# Mutating a minibinder against a Bartonella AntA/AntB antirepressor domain-containing protein

Target sequence: MNTHDTNEENEQYLISEDEVEDKTGYVQMVNAHALHKRLQLQKDFDTWFNDHVEKLGLKEGVHFVFTKKEGKRKKVCTKSEIDPDDTESHHLKIYAAKEILEAEPHRNQVVILKQILRFG

Starting binder: MSFAEKYERLAKRAMKKYKLSNRARNLIEYGDFKFKRGGGATLEDAEEIRRYARKLAKKTGSKDFEEFLREFEELYEEFKREKLQ

The predicted pose of the binder on its target:
């Protein structure tokens, strides 16, 4: 039995989903900072994220939200309420994350997309 | 009115009218996102969403989602006829 050969080693390549509290309850979303980090891009996060928002026509409150940590939860907030050092302040709908991945020329996109393609 | 605009109206009405699971809501929103991108909706994208919707309806048996699917398939068939003209 291989106690050190677990799925934990593969989690660094997966896009984790966070539970985000908004006015409709709890929604599973993708941490955009985590996505950026896993893509290992030279572009800084803010430039990368804003480029996709513009290119894909993403809208706050529809495709992504800003969040702040409130206890152990992530709660939707306004952009002005974000802690600038918070690497969990931007969350994407799962389908928006999929479209960002499809727009990226990243060789591991198939593996990442399989982990996000929960629709079918 | 374009297929994308008709779908958006259908989607908004469905979100108000029906009791939809998170998966159903996400799928409906994904359709709206896909159909608005680029130069407008394509039959390929509409067919993809149709296949996902049929699979989800069969898996869950949700009557509300089945009603959405019926309405969507009517819109899809109209779109297909327009593209074949």
């Amino acid at each position: 039995m291989n106690t050190h050969d677990t799925n934990e080693e593969n989690e660094q390549y997966l896009i984790s989903e966070d539970e985000v509290e908004d006015k409709t309850g709890y929604v599973q979303m993708v941490n955009a900072h985590a996505l950026h980090k896993r893509l290992q891009l030279q572009k800084d996060f803010d430039t990368w994220f804003n480029d996709h928002v513009e290119k894909l026509g993403l809208k706050e409150g529809v495709h992504f939200v800003f969040t702040k940590k409130e206890g152990k939860r992530k709660k939707v907030c306004t952009k002005s309420e974000i802690d600038p050092d918070d690497t969990e302040s931007h969350h994407l709908k799962i389908y928006a994350a999929k479209e960002i991945l499809e727009a990226e020329p990243h060789r591991n996109q198939v593996v990442i997309l399989k982990q996000i393609l929960r629709f079918g | 009115m374009s297929f994308a605009e008709k779908y958006e109206r259908l989607a908004k009405r469905a979100m108000k009218k029906y009791k939809l699971s998170n998966r159903a809501r996400n799928l409906i929103e994904y359709g709206d996102f896909k159909f608005k991108r680029g130069g407008g909706a394509t039959l390929e994208d509409a067919e993809e969403i149709r296949r996902y919707a049929r699979k989800l309806a069969k898996k869950t048996g949700s009557k509300d989602f089945e009603e959405f699917l019926r309405e969507f398939e009517e819109l899809y068939e109209e779109f297909k006829r327009e593209k074949l003209q």

All structures and binding outcomes here were computed, not measured.

## Step 1: E29Y

According to the model, E29Y decreased binding. It replaced an acid on the binder's helix 2 with an aromatic ring. Neither version had a reliable placement on the target, so contacts could not explain the drop. The starting design remained the incumbent.

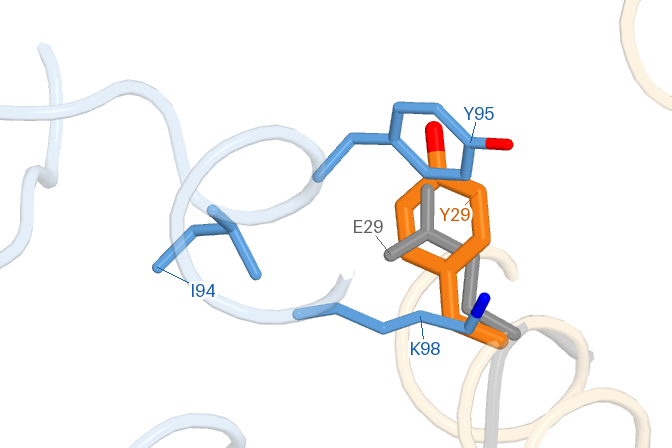
E29Y near target Ile94, Tyr95 and Lys98, with the old binder overlaid on the new pose (old side chain gray, new orange, target blue). Here and below, any dashes link polar atoms that lie close in one sampled model; a bond that most other predictions lack is treated as absent in the text.

## Step 2: R23K, E29S, Y30F, K34A

For this variant, predicted affinity fell relative to the incumbent. Helix 2 kept a positive charge at 23 but lost two other charges and the Tyr30 hydroxyl. With docking still uncertain, no particular loss could be blamed.

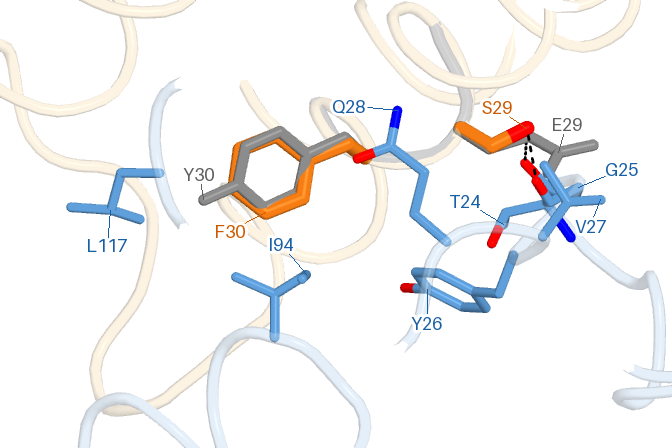
Y30F and E29S in an overlay, with target Tyr26, Val27, Gln28 and Ile94.

## Step 3: E29K

Once E29K was introduced, the modelled interaction weakened. This reversed a charge on helix 2, but there were no trustworthy contacts to show why that mattered.

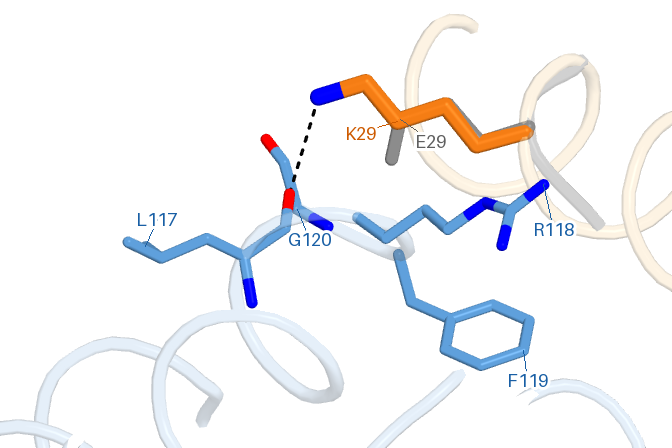
E29K in an overlay, with target Leu117, Arg118, Phe119 and Gly120.

## Step 4: N26H, F33M, K34M, R37N

These mutations seemed to diminish predicted affinity. Helix 2 gained a histidine and two flexible methionines, and the following loop lost its arginine. The binder's position stayed unresolved.

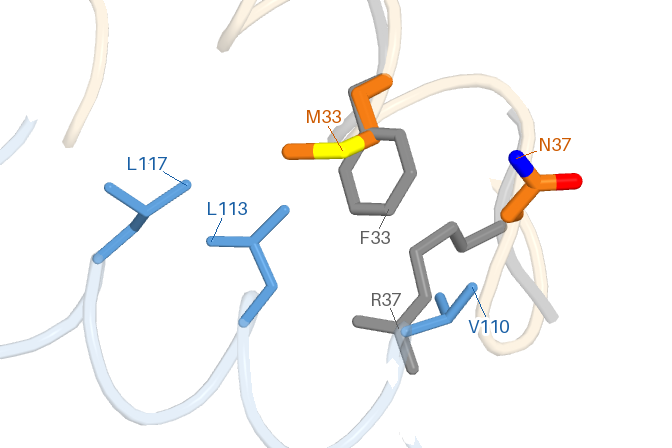
F33M and R37N in an overlay, with target Val110, Leu113 and Leu117.

## Step 5: F33Y, K34H, R37E, K55L

In this variant, predicted recognition of the target was poorer. Besides adding a hydroxyl at 33, it removed positive charges from helices 2 and 3 and reversed one in the intervening loop. No dependable pose emerged to explain the result.

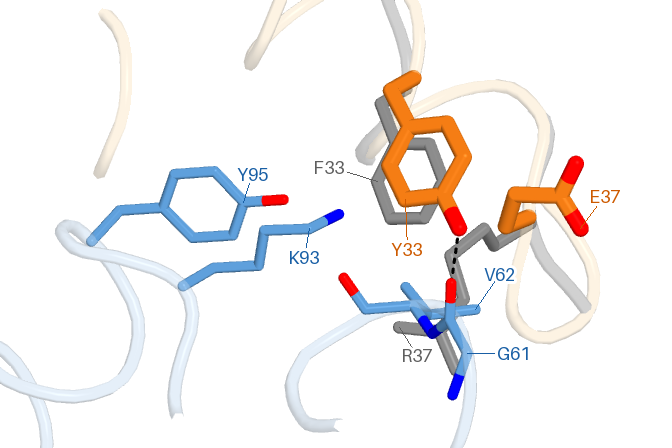
F33Y and R37E in an overlay, with target Val62, Lys93 and Tyr95.

## Step 6: Y52D

The model indicated that Y52D left binding about the same, and it was not kept. A large ring on helix 3 became a short acid. Since neither design docked convincingly, the tie said little about this position's needs.

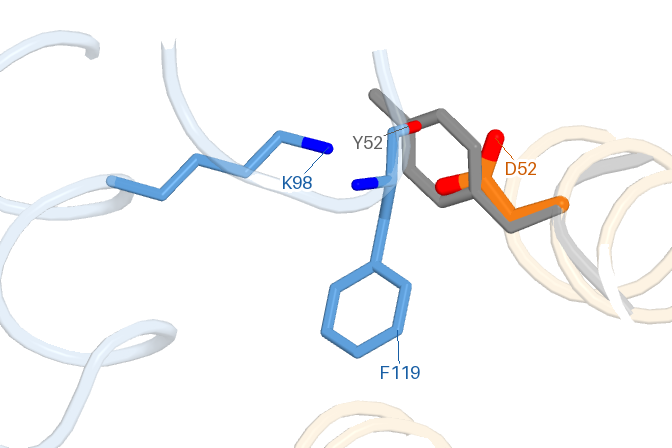
Y52D in an overlay, with target Lys98 and Phe119.

## Step 7: A14V, E29Y, R37K, G38E

With these mutations, computed affinity fell below the incumbent's. Tyr29 returned alongside a bulkier residue in helix 1, while the loop swapped arginine for lysine and flexible glycine for an acid. Contacts were too uncertain to separate the effects.

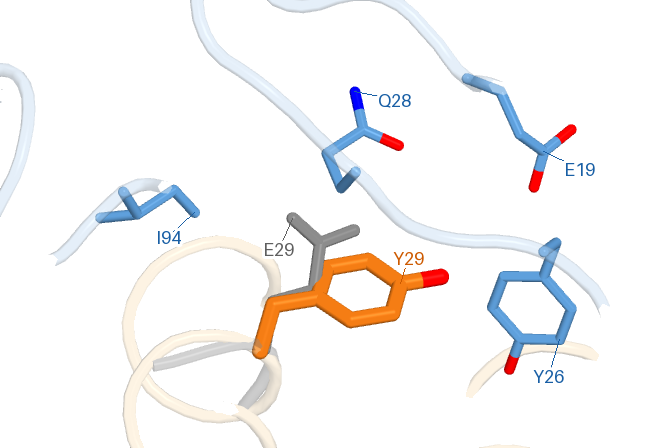
E29Y in an overlay, with target Glu19, Tyr26, Gln28 and Ile94.

## Step 8: F33Y, R37A

Once this pair was introduced, the predicted interaction weakened. Helix 2 gained a hydroxyl, while the loop lost a long hydrogen-bond donor. Without a settled pose, either could have been responsible.

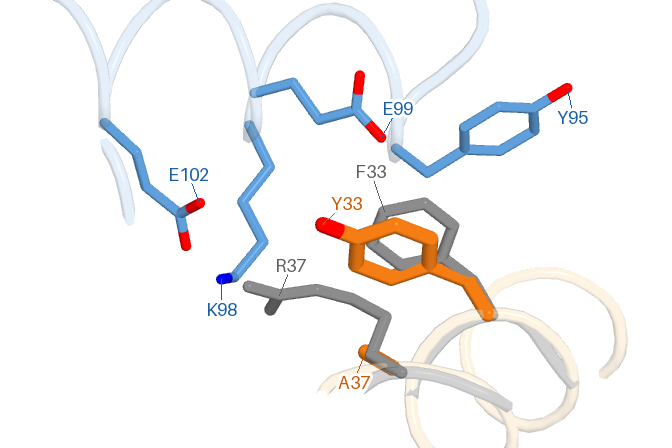
F33Y and R37A in an overlay, with target Tyr95, Lys98, Glu99 and Glu102.

## Step 9: Y30N

Y30N seemed to reduce modelled affinity. Asparagine can still form hydrogen bonds but lacks tyrosine's reach and broad face. Losing those features on helix 2 may have mattered, though no reliable contacts confirmed it.

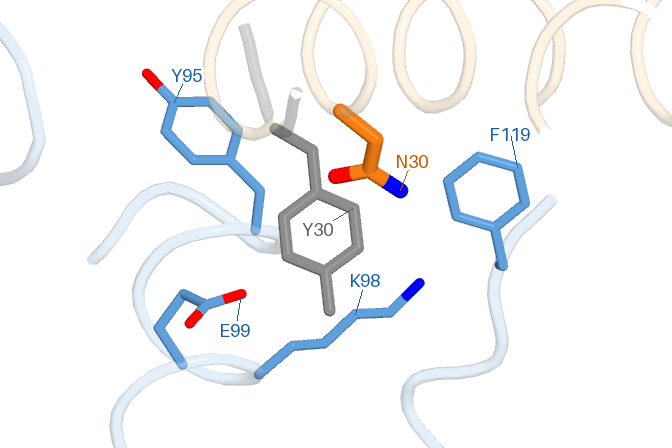
Y30N with target Tyr95, Lys98, Glu99 and Phe119.

## Step 10: E29Y, G31A, K34L, R37K

Here, computed recognition was poorer. Helix 2 became more hydrophobic, and the loop kept its charge at 37. Alanine usually favors a helix more than glycine does, but the combination produced no credible docking.

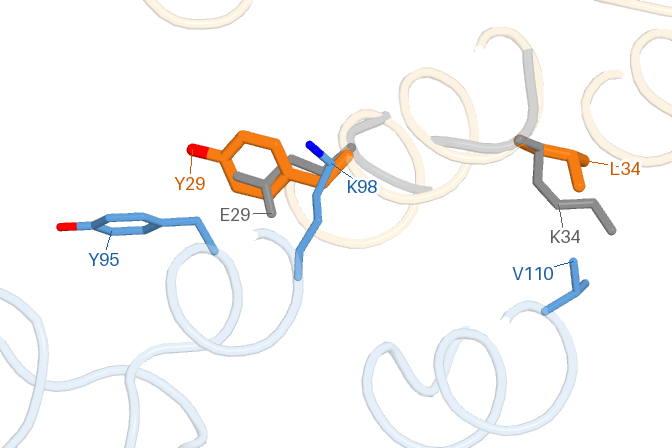
E29Y and K34L in an overlay, with target Tyr95, Lys98 and Val110.

## Step 11: E29N, F33K

According to the prediction, E29N with F33K decreased binding. Helix 2 lost an acid and, one turn along, traded a ring for a positive charge. The pose was again too uncertain to interpret.

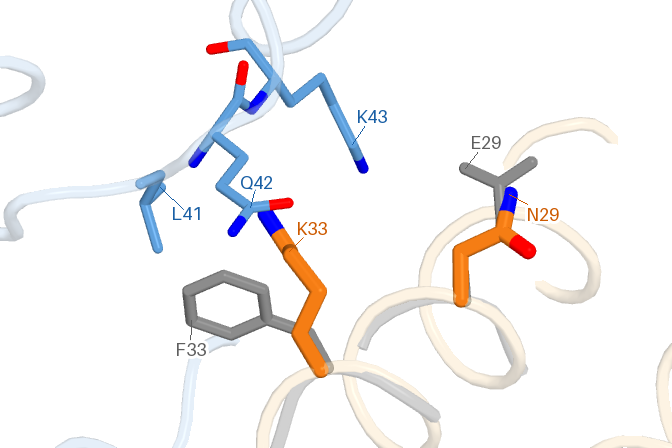
F33K and E29N in an overlay, with target Leu41, Gln42 and Lys43.

## Step 12: R23D, Y30N, F33V, R37Y

For this combination, predicted affinity dropped. Both arginines lost their positive charge, and two rings on helix 2 gave way to smaller side chains. No well-defined interface revealed which change hurt.

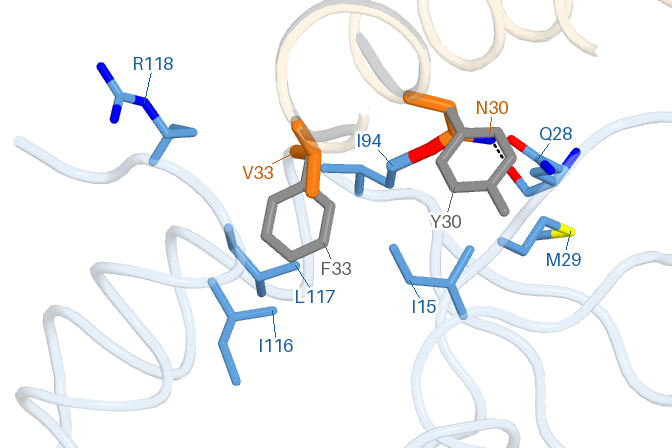
Y30N and F33V in an overlay, with target Gln28, Ile94, Leu117 and Arg118.

## Step 13: R9E, Y52D, A53F, K83E

With these in place, the modelled interaction weakened. Charges were reversed on helices 1 and 4, and helix 3 lost a ring at 52 while gaining one at 53. Y52D alone had been roughly neutral, suggesting that the additions contributed, but contacts offered no explanation.

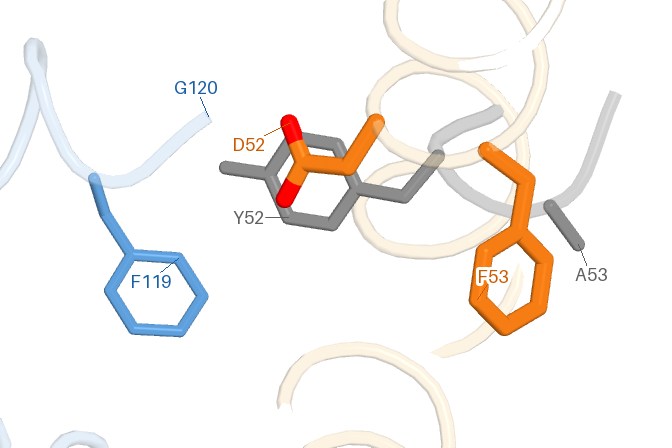
Y52D and A53F with target Phe119 and Gly120.

## Step 14: R23Y, N26I, F33Y, R37N

This set appeared to diminish computed affinity. Early helix 2 became more hydrophobic, and Tyr33 again came with the loss of the loop's Arg37. Placement remained doubtful, and the starting design was still the incumbent.

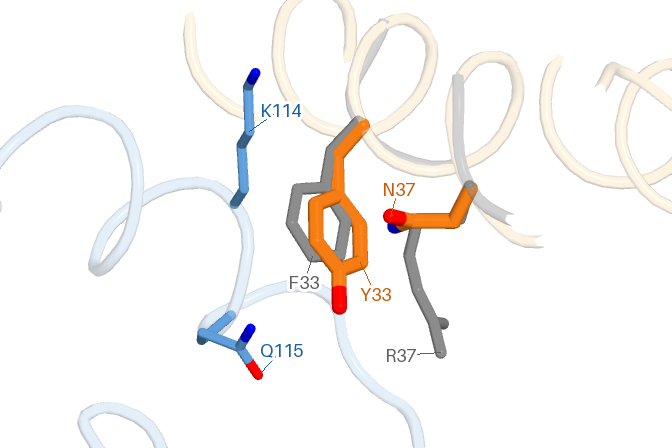
F33Y and R37N in an overlay, with target Lys114 and Gln115.

## Step 15: L27F, F33Y, T60S, E66K

In this variant, predicted recognition was better, and all four mutations were carried forward. The binder now had a defined pose. Tyr33, on helix 2, hydrogen-bonded to the backbone of target Leu56 and rested against Leu58, His63 and Glu99. Tyrosine suits such a mixed patch, offering both a packing ring and a polar tip.

Binder Phe27 (helix 2), Ser60 (a loop) and Lys66 (helix 4) made no consistent target contact. Still, Tyr33 could not take sole credit: F33Y was never tested alone, and it had appeared in steps 5, 8 and 14. Those variants all replaced Arg37, which may explain the difference.

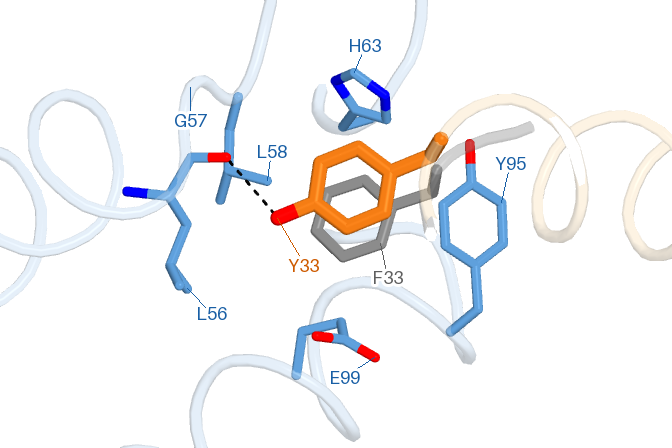
F33Y with target Leu56, Leu58, His63, Tyr95 and Glu99.

## Step 16: N26Q

According to the model, N26Q greatly increased binding, and this variant became the incumbent. On helix 2, Asn26 had hydrogen-bonded to and leaned against target Lys93. Gln26 instead bonded to the backbones of target Gln28 and Ile94, while packing against Lys93, Ile94 and Tyr95. Binder Asn22 also gained contact with target Val27 and a hydrogen bond to the Gln28 backbone.

Glutamine carries the same amide one carbon farther out. That reach probably let it meet the target's backbone and seat this end of the helix.

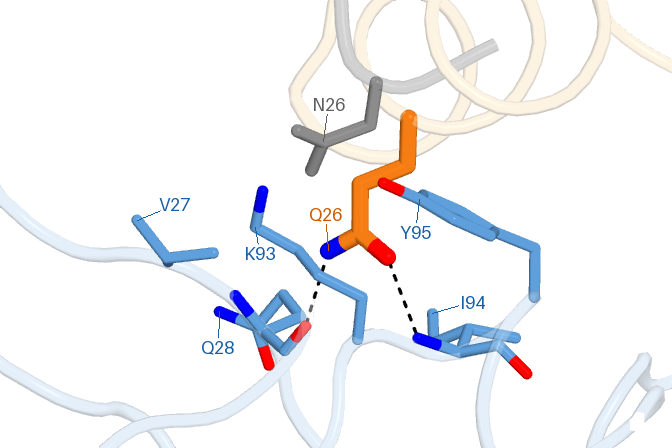
N26Q with target Val27, Gln28, Lys93, Ile94 and Tyr95.

## Step 17: E29Q, Y30L, R37A, E48D

For this variant, predicted affinity fell far below the incumbent's, and the defined pose was lost. On helix 2, Glu29 had formed a salt bridge with target Lys93, and had hydrogen-bonded to and packed against Tyr95. Tyr30 had lain against target Tyr95, Lys98 and Glu99, hydrogen-bonding to the latter two. The binder's loop Arg37 had bonded to the backbones of target Lys55 and Leu56, and helix 3's Glu48 had paired with target Lys98.

Glutamine lacks the charge, leucine the ring and hydroxyl, and alanine the long donor arm, while aspartate shortens the acid. Disturbing several anchors together plausibly caused the collapse, although their individual shares were unknown.

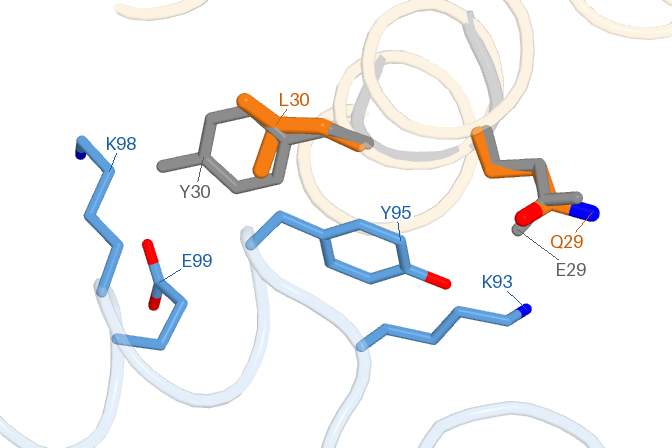
Y30L and E29Q laid onto the earlier pose, with target Lys93, Tyr95, Lys98 and Glu99.

## Step 18: R23I, E48K

Once this pair was introduced, the predicted interaction strengthened, and both were kept. On helix 2, Arg23 had formed a salt bridge with target Glu17. Ile23 instead nestled against target Gln28, Arg118 and Phe119, where nonpolar packing may be worth more than a charge pair.

On helix 3, Glu48 had paired with target Lys98 but also sat near the like-charged Glu102. Lys48 made no lasting contact, giving up both attraction and likely repulsion. Binder Tyr52 also gained contact with target Gly120. Neither mutation was tested separately, so either could have driven the gain.

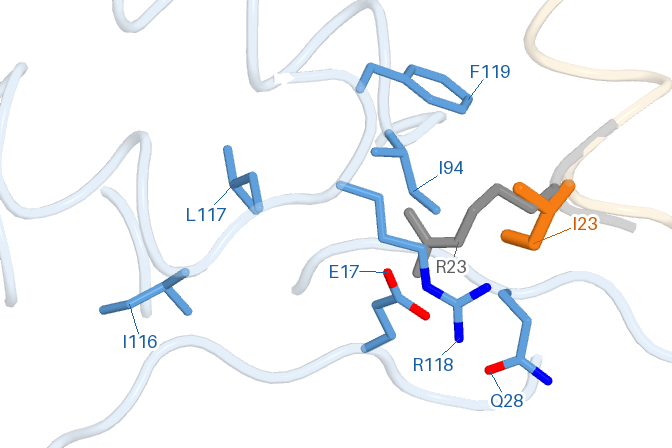
R23I with target Glu17, Gln28, Arg118 and Phe119.

## The overall best design

The step 18 design was the best, with far stronger predicted binding than the start. It carried R23I, N26Q, L27F, F33Y, E48K, T60S and E66K.

Final binder: MSFAEKYERLAKRAMKKYKLSNIARQFIEYGDYKFKRGGGATLEDAEKIRRYARKLAKKSGSKDFKEFLREFEELYEEFKREKLQ

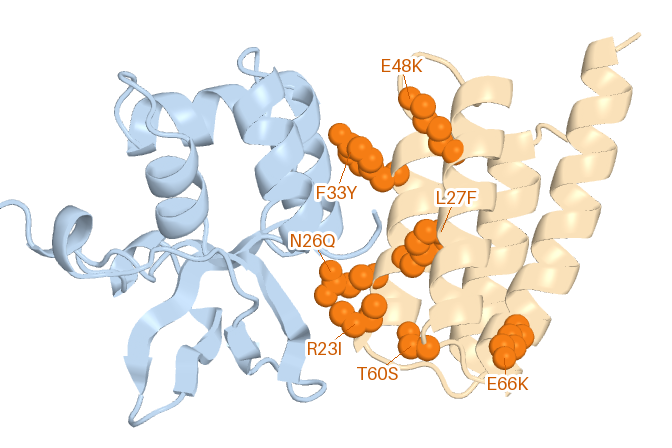
The final complex, with the target pale blue, the binder pale orange and the mutated side chains as orange spheres.

## What this target wants

The predictions favored an interface carried mainly by the binder's helix 2. The clearest preference was glutamine at 26, long enough to reach the backbones of target Gln28 and Ile94, supported by an amide at 22. Hydrophobic Ile23 and Phe27 both met target Phe119 in the final model.

Farther along, the models favored an acid at 29 for target Lys93 and Tyr95, tyrosine at 30 against Tyr95, Lys98 and Glu99, and tyrosine at 33 beside Leu56 and His63. Binder Lys34 supplied a positive partner for target Glu99, and Arg37 a long donor for the Lys55 and Leu56 backbones. From helix 3, Tyr52 hydrogen-bonded to target Lys98 and packed against it, Phe119 and Gly120. The salt bridges from binder positions 23 and 48 appeared dispensable.

The predictions argued against shortening Gln26 or replacing Glu29, Tyr30 or Arg37. Every variant that changed one of those last three fared worse, though most carried several mutations and lacked a reliable pose.